Interviewer: The target is a tail assembly chaperone: MLVKINGKKLHLTTFEVETTVKNVRACLKAQKVFAKLSIAINKVKDDDDQSILDVLTAQENLLDEEEKFLKKILHLSDAQVDKIEDSAPEDVSEFVTDLIGKILQVDDSKSDND

The starting nanobody, numbered sequentially along its chain, is: EVQLVESGGGLVQPGGSLRLSCAASGFKTNIGAIIGWVRRAPGKGEELVARIQLGFGITSYADSVKGRFTISADISKNTAYLQMNSLRVEDTAVYYCAKWHPFSVLSISGADYWGQGTLVTVSS

This is the structural model for those sequences.
């Protein structure tokens, strides 16, 4: 089964991605990175410097792992990775989570963005 | 247009309950989205009341409301809820729904989108 994702917001092309076991595994690995960030955010307190550092660390790891995920699953060139590096972090995260949702078939959003 | 629309505020007696809703439109809710409630009481600053991370349902609460308030979400309806039980006079505030992305979560003012607010008054 193929899913399509439009990379225009990141100045990329439209990609077709197969829903293979390999690609499903990559999606699950990426979801765990989001979960780790979620756990760090849940523990943060304004007067606890270590808890703040844990969120920053998890955010940095999320940036790294999102880029690795996209490069792997979309077979990106170095030039395309450079475009991700130049994109807003929230746009990259939205693209990643949209792609994960399409591949895992958990995209149940009722947003009226059409 | 991205919008967050709150509802469910009103006047309630101490010990009572209210349920706030925050309906989102104009964007997809996804596993990276973080939605929460911030309140502003008269003469006071902003207080982060509760947040939920939609993909995993992981929640956090201010110490002042823990055990009394419950945040939840229905992803299929793009809606977050705040169930407020055992309400106290000090819970009186304007309650704002807000959305953060993963990189703005350390600042209340860093939220991407804000609702217009709904007034909750706890008074006998």
């Amino acid at each position: 089964m193929l899913v399509k994702i439009n990379g225009k917001k990141l100045h990329l092309t439209t990609f077709e991605v197969e829903t293979t076991v390999k690609n499903v595994r990559a999606c699950l690995k990426a979801q765990k990175v989001f979960a780790k960030l979620s756990i760090a955010i849940n523990k943060v307190k304004d007067d606890d410097d270590q808890s703040i550092l844990d969120v920053l660390t998890a955010q940095e790891n999320l940036l790294d792992e999102e880029e690795k995920f996209l490069k792997k699953i979309l077979h990106l060139s170095d030039a395309q990775v450079d475009k991700i590096e130049d994109s807003a972090p929230e746009d990259v995260s939205e693209f990643v989570t949209d792609l994960i949702g399409k591949i895992l078939q958990v995209d149940d959003s009722k947003s009226d963005n059409d | 247009e991205v919008q967050l629309v709150e509802s469910g505020g009103g006047l309630v007696q101490p010990g009572g309950s209210l349920r706030l809703s925050c309906a989102a439109s104009g964007f997809k809710t996804n596993i990276g989205a973080i939605i929460g409630w911030v309140r502003r009481a008269p003469g006071k600053g902003e207080e982060l009341v509760a947040r939920i991370q939609l993909g995993f349902g992981i929640t956090s609460y201010a110490d002042s409301v823990k055990g009394r308030f419950t945040i939840s979400a229905d992803i299929s309806k793009n809606t977050a809820y705040l169930q407020m039980n055992s309400l106290r006079v000090e819970d009186t505030a304007v309650y704002y729904c807000a959305k953060w992305h993963p990189f703005s979560v350390l600042s209340i003012s860093g939220a991407d989108y804000w609702g217009q607010g709904t007034l909750v008054t706890v008074s006998s």

Designer: All structures and binding outcomes here are computed predictions, with no measurements behind them.

Interviewer: Do T29F and P102L together weaken or strengthen the nanobody's binding?

Designer: They strengthen it, by prediction, and this becomes the working design. In CDR3, leucine 102 keeps proline's backbone hydrogen bond to target Q59 but trades contact with target L62 for F34 and L37. Its longer hydrocarbon side chain plausibly suits that hydrophobic patch. Position 29 in CDR1 has no stable target contact before or after, although the two substitutions' effects cannot be separated.

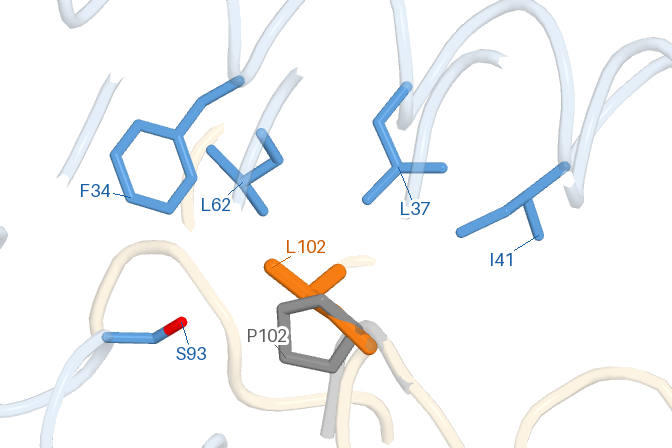
P102L, with the old side chain gray, the new one orange, and target F34, L37, I41, L62 and S93 blue. Dashes in these pictures mark polar contacts in a single prediction; some don't hold up in repeat predictions, and the text doesn't count them.

Interviewer: Briefly: H101K with L106Y, and binding?

Designer: They are predicted to impair it greatly. In CDR3, histidine 101 rests against target E90, whereas lysine hardly reaches it, despite the opposite charges. Tyrosine 106 keeps target V55 but exchanges V44 and L56 for I41, which binder Q53 and V105 stop touching. A large ring with a polar tip may fit poorly there, but either substitution could be responsible.

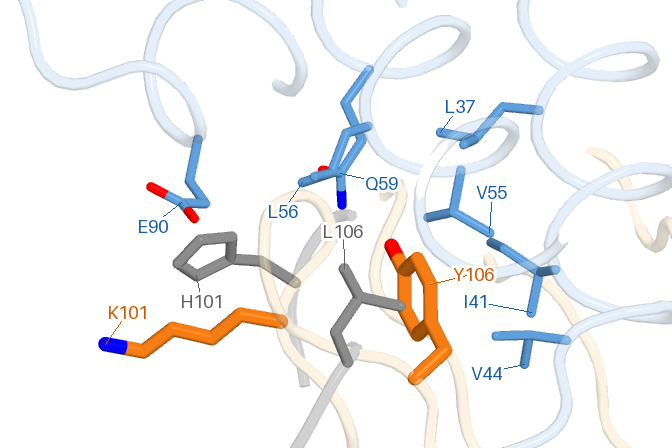
L106Y and H101K among target residues including I41, V44, V55, L56 and E90.

Interviewer: Rate Q53N plus V105S as positive, negative, or null for affinity.

Designer: Strongly negative, as modelled. Glutamine 53 in CDR2 hydrogen-bonds to the backbone and side chain of target S38 and touches I41. The shorter asparagine merely lies against S38. Serine 105 in CDR3 gives up valine's hydrophobic contact with target I41. Both losses could matter.

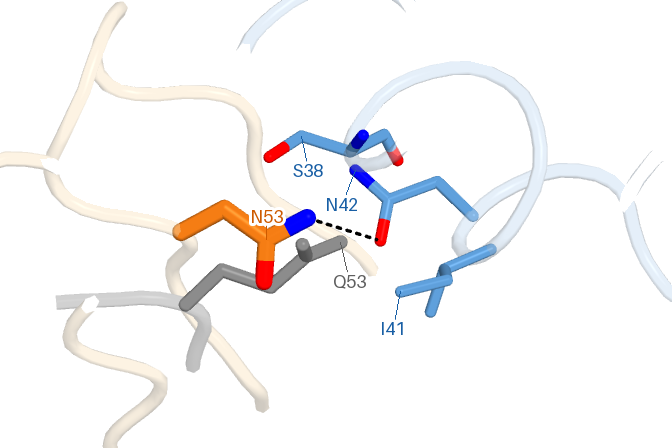
Q53N beside target S38, I41 and N42.

Interviewer: Does F103L weaken or strengthen binding?

Designer: It weakens predicted binding sharply. Phenylalanine 103 in CDR3 nestles among target Q59, L62, L63 and P89. Leucine adds a backbone hydrogen bond to Q59 but no longer reaches L62. I infer that being hydrophobic is not enough here, and that the ring's size and shape matter.

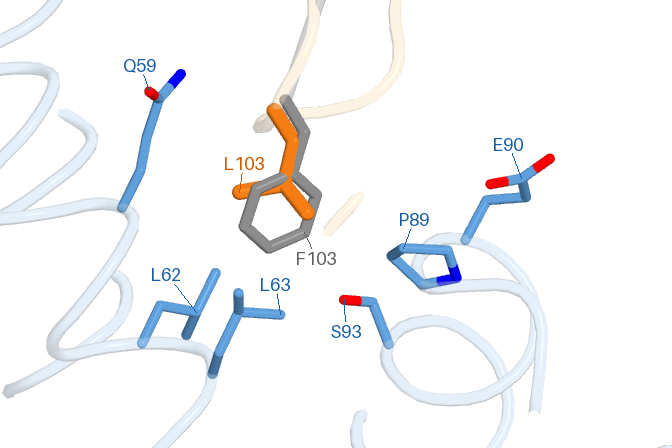
F103L with target Q59, L62, L63, P89, E90 and S93.

Interviewer: Briefly, what does K28T together with F103L do?

Designer: It impairs computed binding severely. Threonine 28 in CDR1 cannot keep lysine's salt bridge to target D98, leucine 103 again misses target L62, and binder I31 loses target F34. F103L alone already causes a large drop, so this says little about K28T.

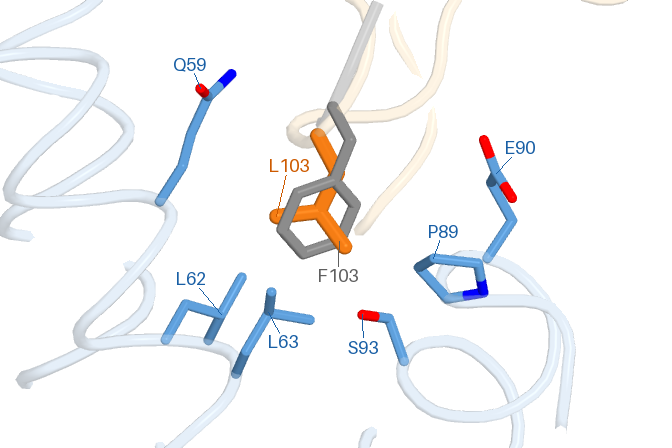
F103L, from the design also carrying K28T, near target Q59, L62, L63 and P89.

Interviewer: How would you rate I58V with F103S for affinity?

Designer: Very negative in the prediction. In the working design, isoleucine 58 in CDR2 lies against target S38 and N42. With these substitutions the nanobody cannot be placed reliably, so its new contacts are unknown. Replacing the ring at 103 with a small polar group is a plausible cause, though I58V may contribute.

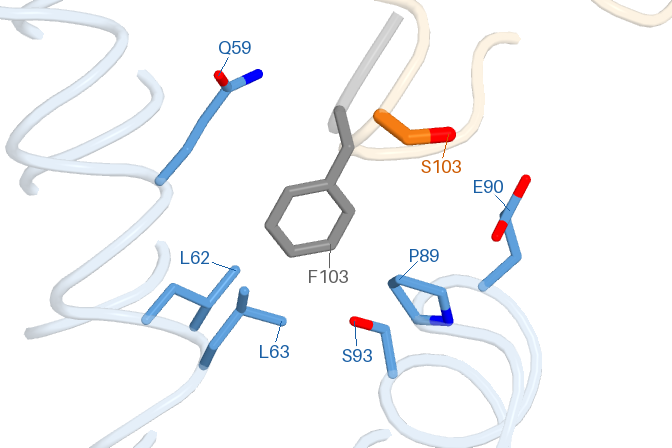
The site of F103S, with target Q59, L62, L63 and P89.

Interviewer: Is binding weaker or stronger with I31L?

Designer: Neither; it is predicted to stay about level, and the working design keeps isoleucine. That CDR1 residue touches target F34 and T97, while its isomer leucine touches only T97. Isoleucine's contact with F34 apparently contributes little.

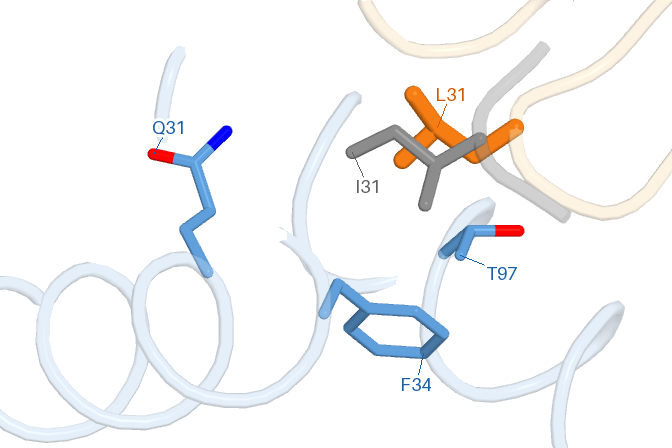
I31L next to target Q31, F34 and T97.

Interviewer: In short: Q53L plus F103W, and binding?

Designer: They are expected to impair it heavily. Tryptophan 103 keeps phenylalanine's partners, adds target E90, and hydrogen-bonds to target S93 and the P89 backbone. But leucine 53 cannot make glutamine's hydrogen bonds to target S38 and only grazes F34. The nanobody shifts, its I31 and F56 both leave target F34, and F56 also leaves S38. Gains in one loop can accompany losses in others, and tryptophan's own effect remains unknown.

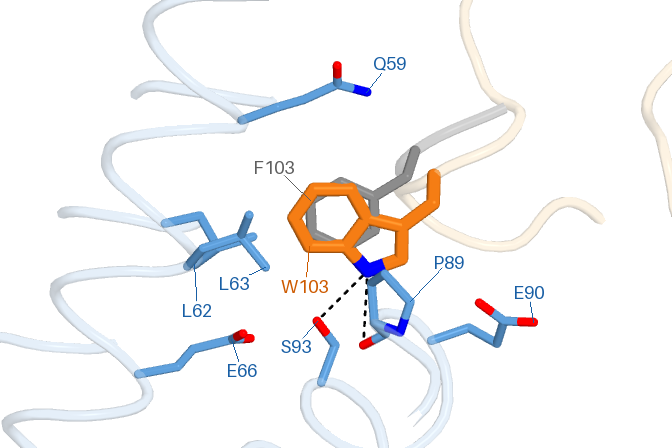
F103W amid target residues including Q59, L62, L63, P89, E90 and S93.

Interviewer: Is H101Y positive, negative, or null for affinity?

Designer: Negative by a wide computed margin. Tyrosine sits against target E90 just as histidine does, and the only contact lost is between binder F56 and target S38. The contacts do not explain so large a drop.

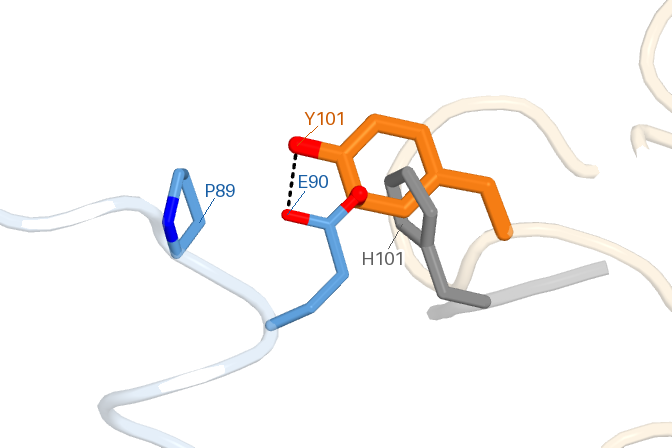
H101Y alongside target P89 and E90.

Interviewer: Does T59H weaken or strengthen binding?

Designer: It weakens modelled binding greatly. Threonine and histidine alike only brush target N42 from this CDR2 position. Elsewhere, binder Q53 loses target I41 and its hydrogen bond to the S38 backbone, and binder I31 loses target F34. The bulkier ring may act indirectly, by disturbing how the loop sits.

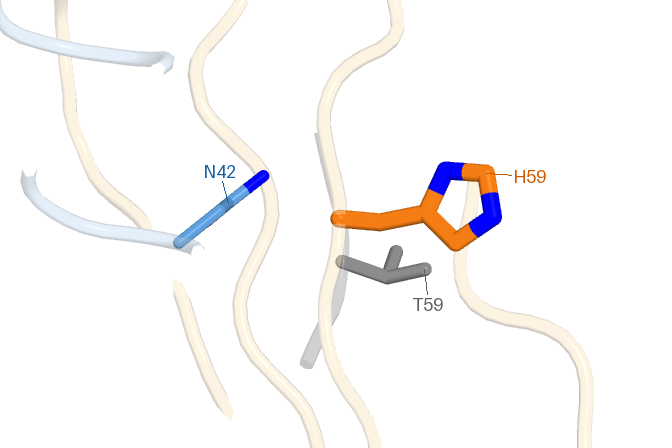
T59H near target N42.

Interviewer: Briefly: L106I and binding?

Designer: It impairs it substantially, by prediction. Leucine 106 spans target V44, V55 and L56, while isoleucine retains only V55. The two have the same atoms, but isoleucine branches closer to the backbone, which seems to cover this hydrophobic patch less well.

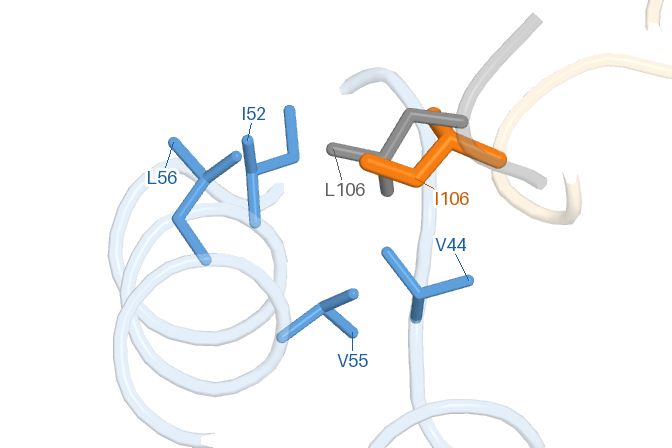
L106I with target V44, I52, V55 and L56.

Interviewer: Rate F56V combined with D112I for affinity.

Designer: Strongly negative, as computed. Phenylalanine 56 in CDR2 covers target F34, A35 and S38 along a helix, whereas the smaller valine reaches only A35. New contacts from binder I31 to target I100 and binder I58 to target I39 do not appear to compensate. Position 112 in CDR3 makes no lasting target contact either way, but removing its charge could affect the loop, so the cause stays uncertain.

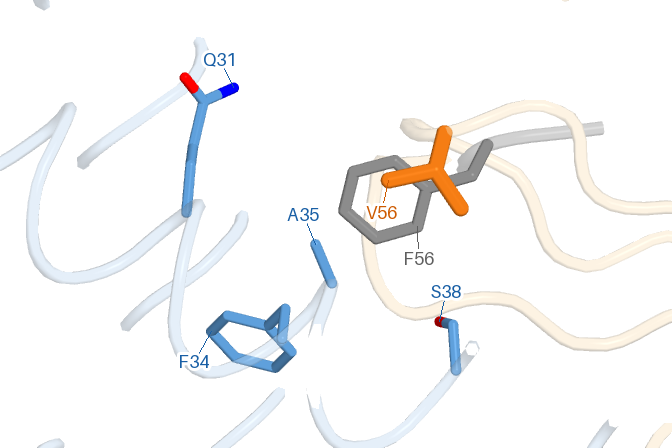
F56V beside target Q31, F34, A35 and S38.

Interviewer: Do I34Y and I58N together weaken or strengthen binding?

Designer: They weaken it considerably in the prediction. Tyrosine 34 in CDR1 presses on target I41, which isoleucine only skims, while asparagine 58 keeps target S38 but loses N42. The nanobody repositions, gaining backbone hydrogen bonds to target T97 and N42, but its Q53 loses both packing against target S38 and the bond to that residue's backbone. Tyrosine's bulk may force the move, though neither substitution is isolated.

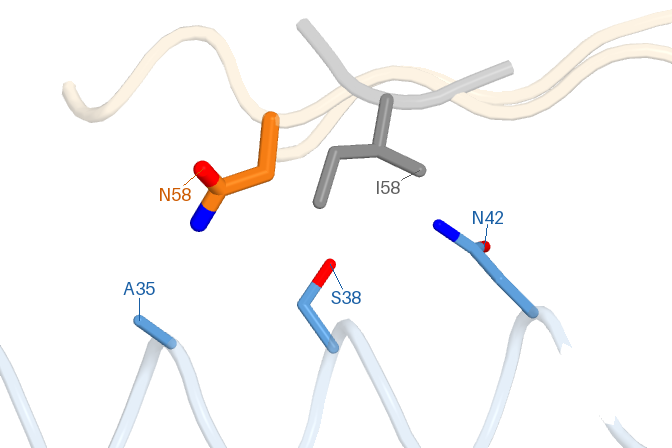
I58N with target A35, S38 and N42.

Interviewer: In brief, what does I31G do to binding?

Designer: It has essentially no predicted effect, so the working design stands. Glycine loses target F34 and scarcely meets T97. Removing the whole side chain at little cost suggests that isoleucine supplies little of the binding.

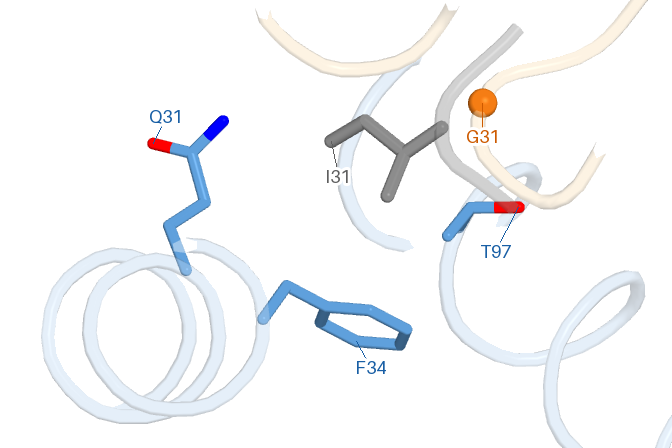
I31G near target Q31, F34 and T97.

Interviewer: Positive, negative, or null for K28S?

Designer: Null, as far as the prediction shows, and lysine stays. Serine gives up the salt bridge to target D98 and makes no stable contact in its place. Surface salt bridges often add little, because water also stabilizes the separated charges, and that may apply here.

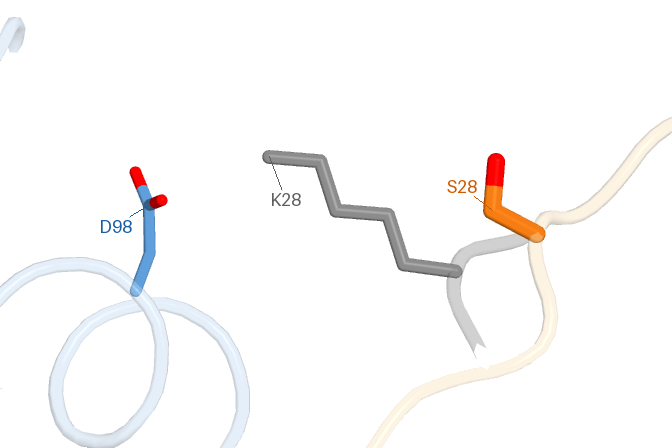
K28S beside target D98.

Interviewer: Does I31F weaken or strengthen binding?

Designer: It strengthens predicted binding and joins T29F and P102L in the working design. Phenylalanine touches target F34 and T97, as isoleucine does, so the partners alone do not explain the gain. A broad aromatic ring may fit against them more fully, offering something isoleucine, leucine and glycine all lack.

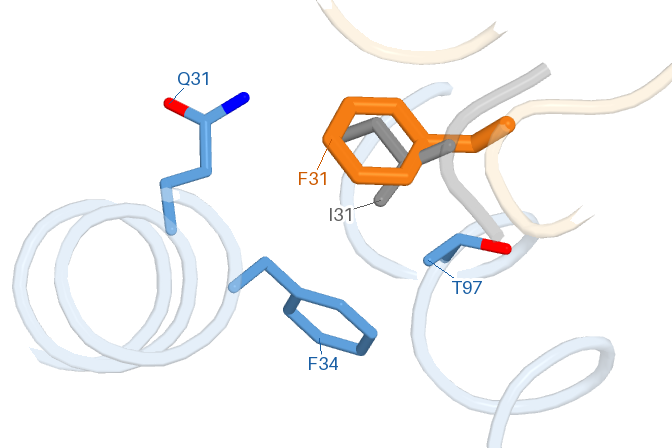
I31F with target Q31, F34 and T97.

Interviewer: Briefly: I34L plus L106F, and binding?

Designer: They impair it markedly, as modelled. Leucine 34 remains marginal, just grazing target S38 and I41. Phenylalanine 106 keeps target V55 and picks up V44 but loses L56. The nanobody moves, with its F31 leaving target F34 and its Q53 losing target I41 and the S38 backbone bond. Either substitution may contribute, though tyrosine, isoleucine and phenylalanine at 106 all lose target L56, each in a much poorer design.

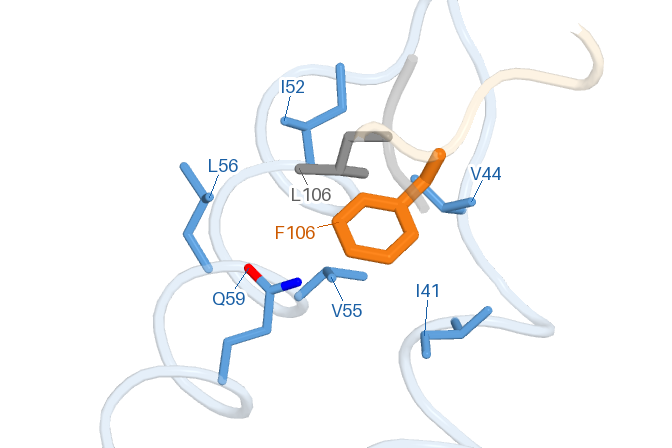
L106F among target I41, V44, I52, V55, L56 and Q59.

Interviewer: Rate Q53N with I58N as positive, negative, or null for affinity.

Designer: Positive, by prediction, and both enter the working design. Asparagine 53 keeps a hydrogen bond to the side chain of target S38 but gives up its backbone and I41. Where isoleucine 58 offered only packing, asparagine hydrogen-bonds to that backbone and to the side chains of target S38 and N42. The nanobody shifts, its N30 bonds to target T97, and its F31 adds target Q31 and I100.

Each substitution appeared earlier in a much poorer design, with a different partner and without F31. The two amides may complement each other around these polar target residues, but neither is tested alone.

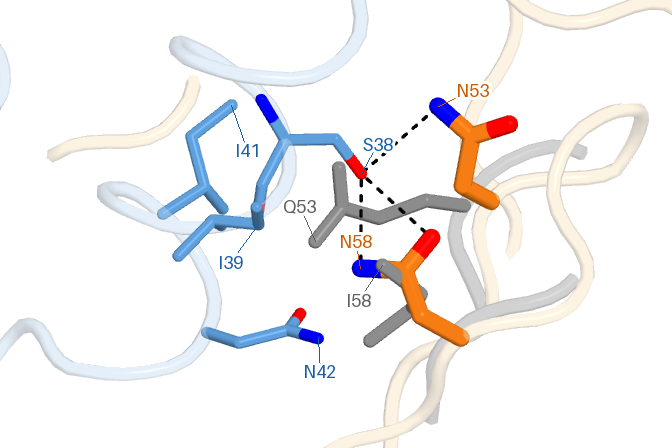
I58N and Q53N with target S38, I39, I41 and N42.

Interviewer: Which design is best overall?

Designer: The one carrying T29F, I31F, Q53N, I58N and P102L. It is predicted to bind far better than the start, with a confidently modelled interface.

Its sequence is: EVQLVESGGGLVQPGGSLRLSCAASGFKFNFGAIIGWVRRAPGKGEELVARINLGFGNTSYADSVKGRFTISADISKNTAYLQMNSLRVEDTAVYYCAKWHLFSVLSISGADYWGQGTLVTVSS

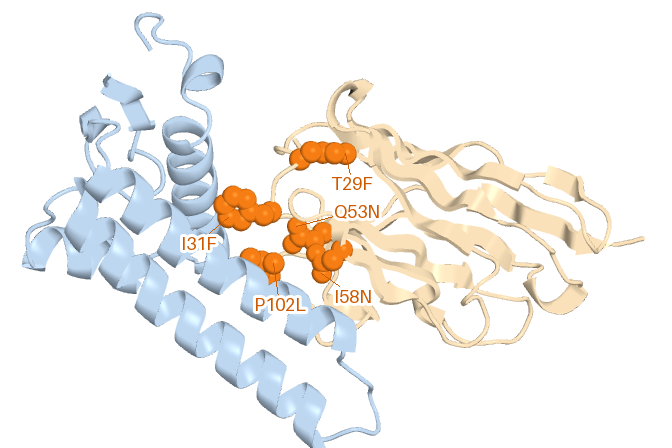
The whole final complex, with the target pale blue, the binder pale orange, and side chains that differ from the start as orange spheres.

Interviewer: What does this target want from a binder?

Designer: The predictions favor closely fitted hydrophobic side chains against its helices, with hydrogen bonding at its S38 and N42. In CDR3, that means leucine 102 against target F34 and L37, phenylalanine 103 among target Q59, L62, L63 and P89, valine 105 on target I41, and leucine 106 on target V55 and L56. Aromatic rings at binder positions 31 and 56 both meet target F34, while paired asparagines at 53 and 58 supply the polar contacts. The evidence for 31, 103 and 106 includes single substitutions; the rest comes from combinations.

The predictions disfavor shrinking binder F103, changing the shape of L106, or introducing H101Y or T59H, whose costs are not obvious from their own contacts. Smaller residues at binder 56 or 105, leucine at 53 and replacements for I34 also warrant caution, although each is seen only alongside another substitution. The salt bridge from binder K28 appears dispensable.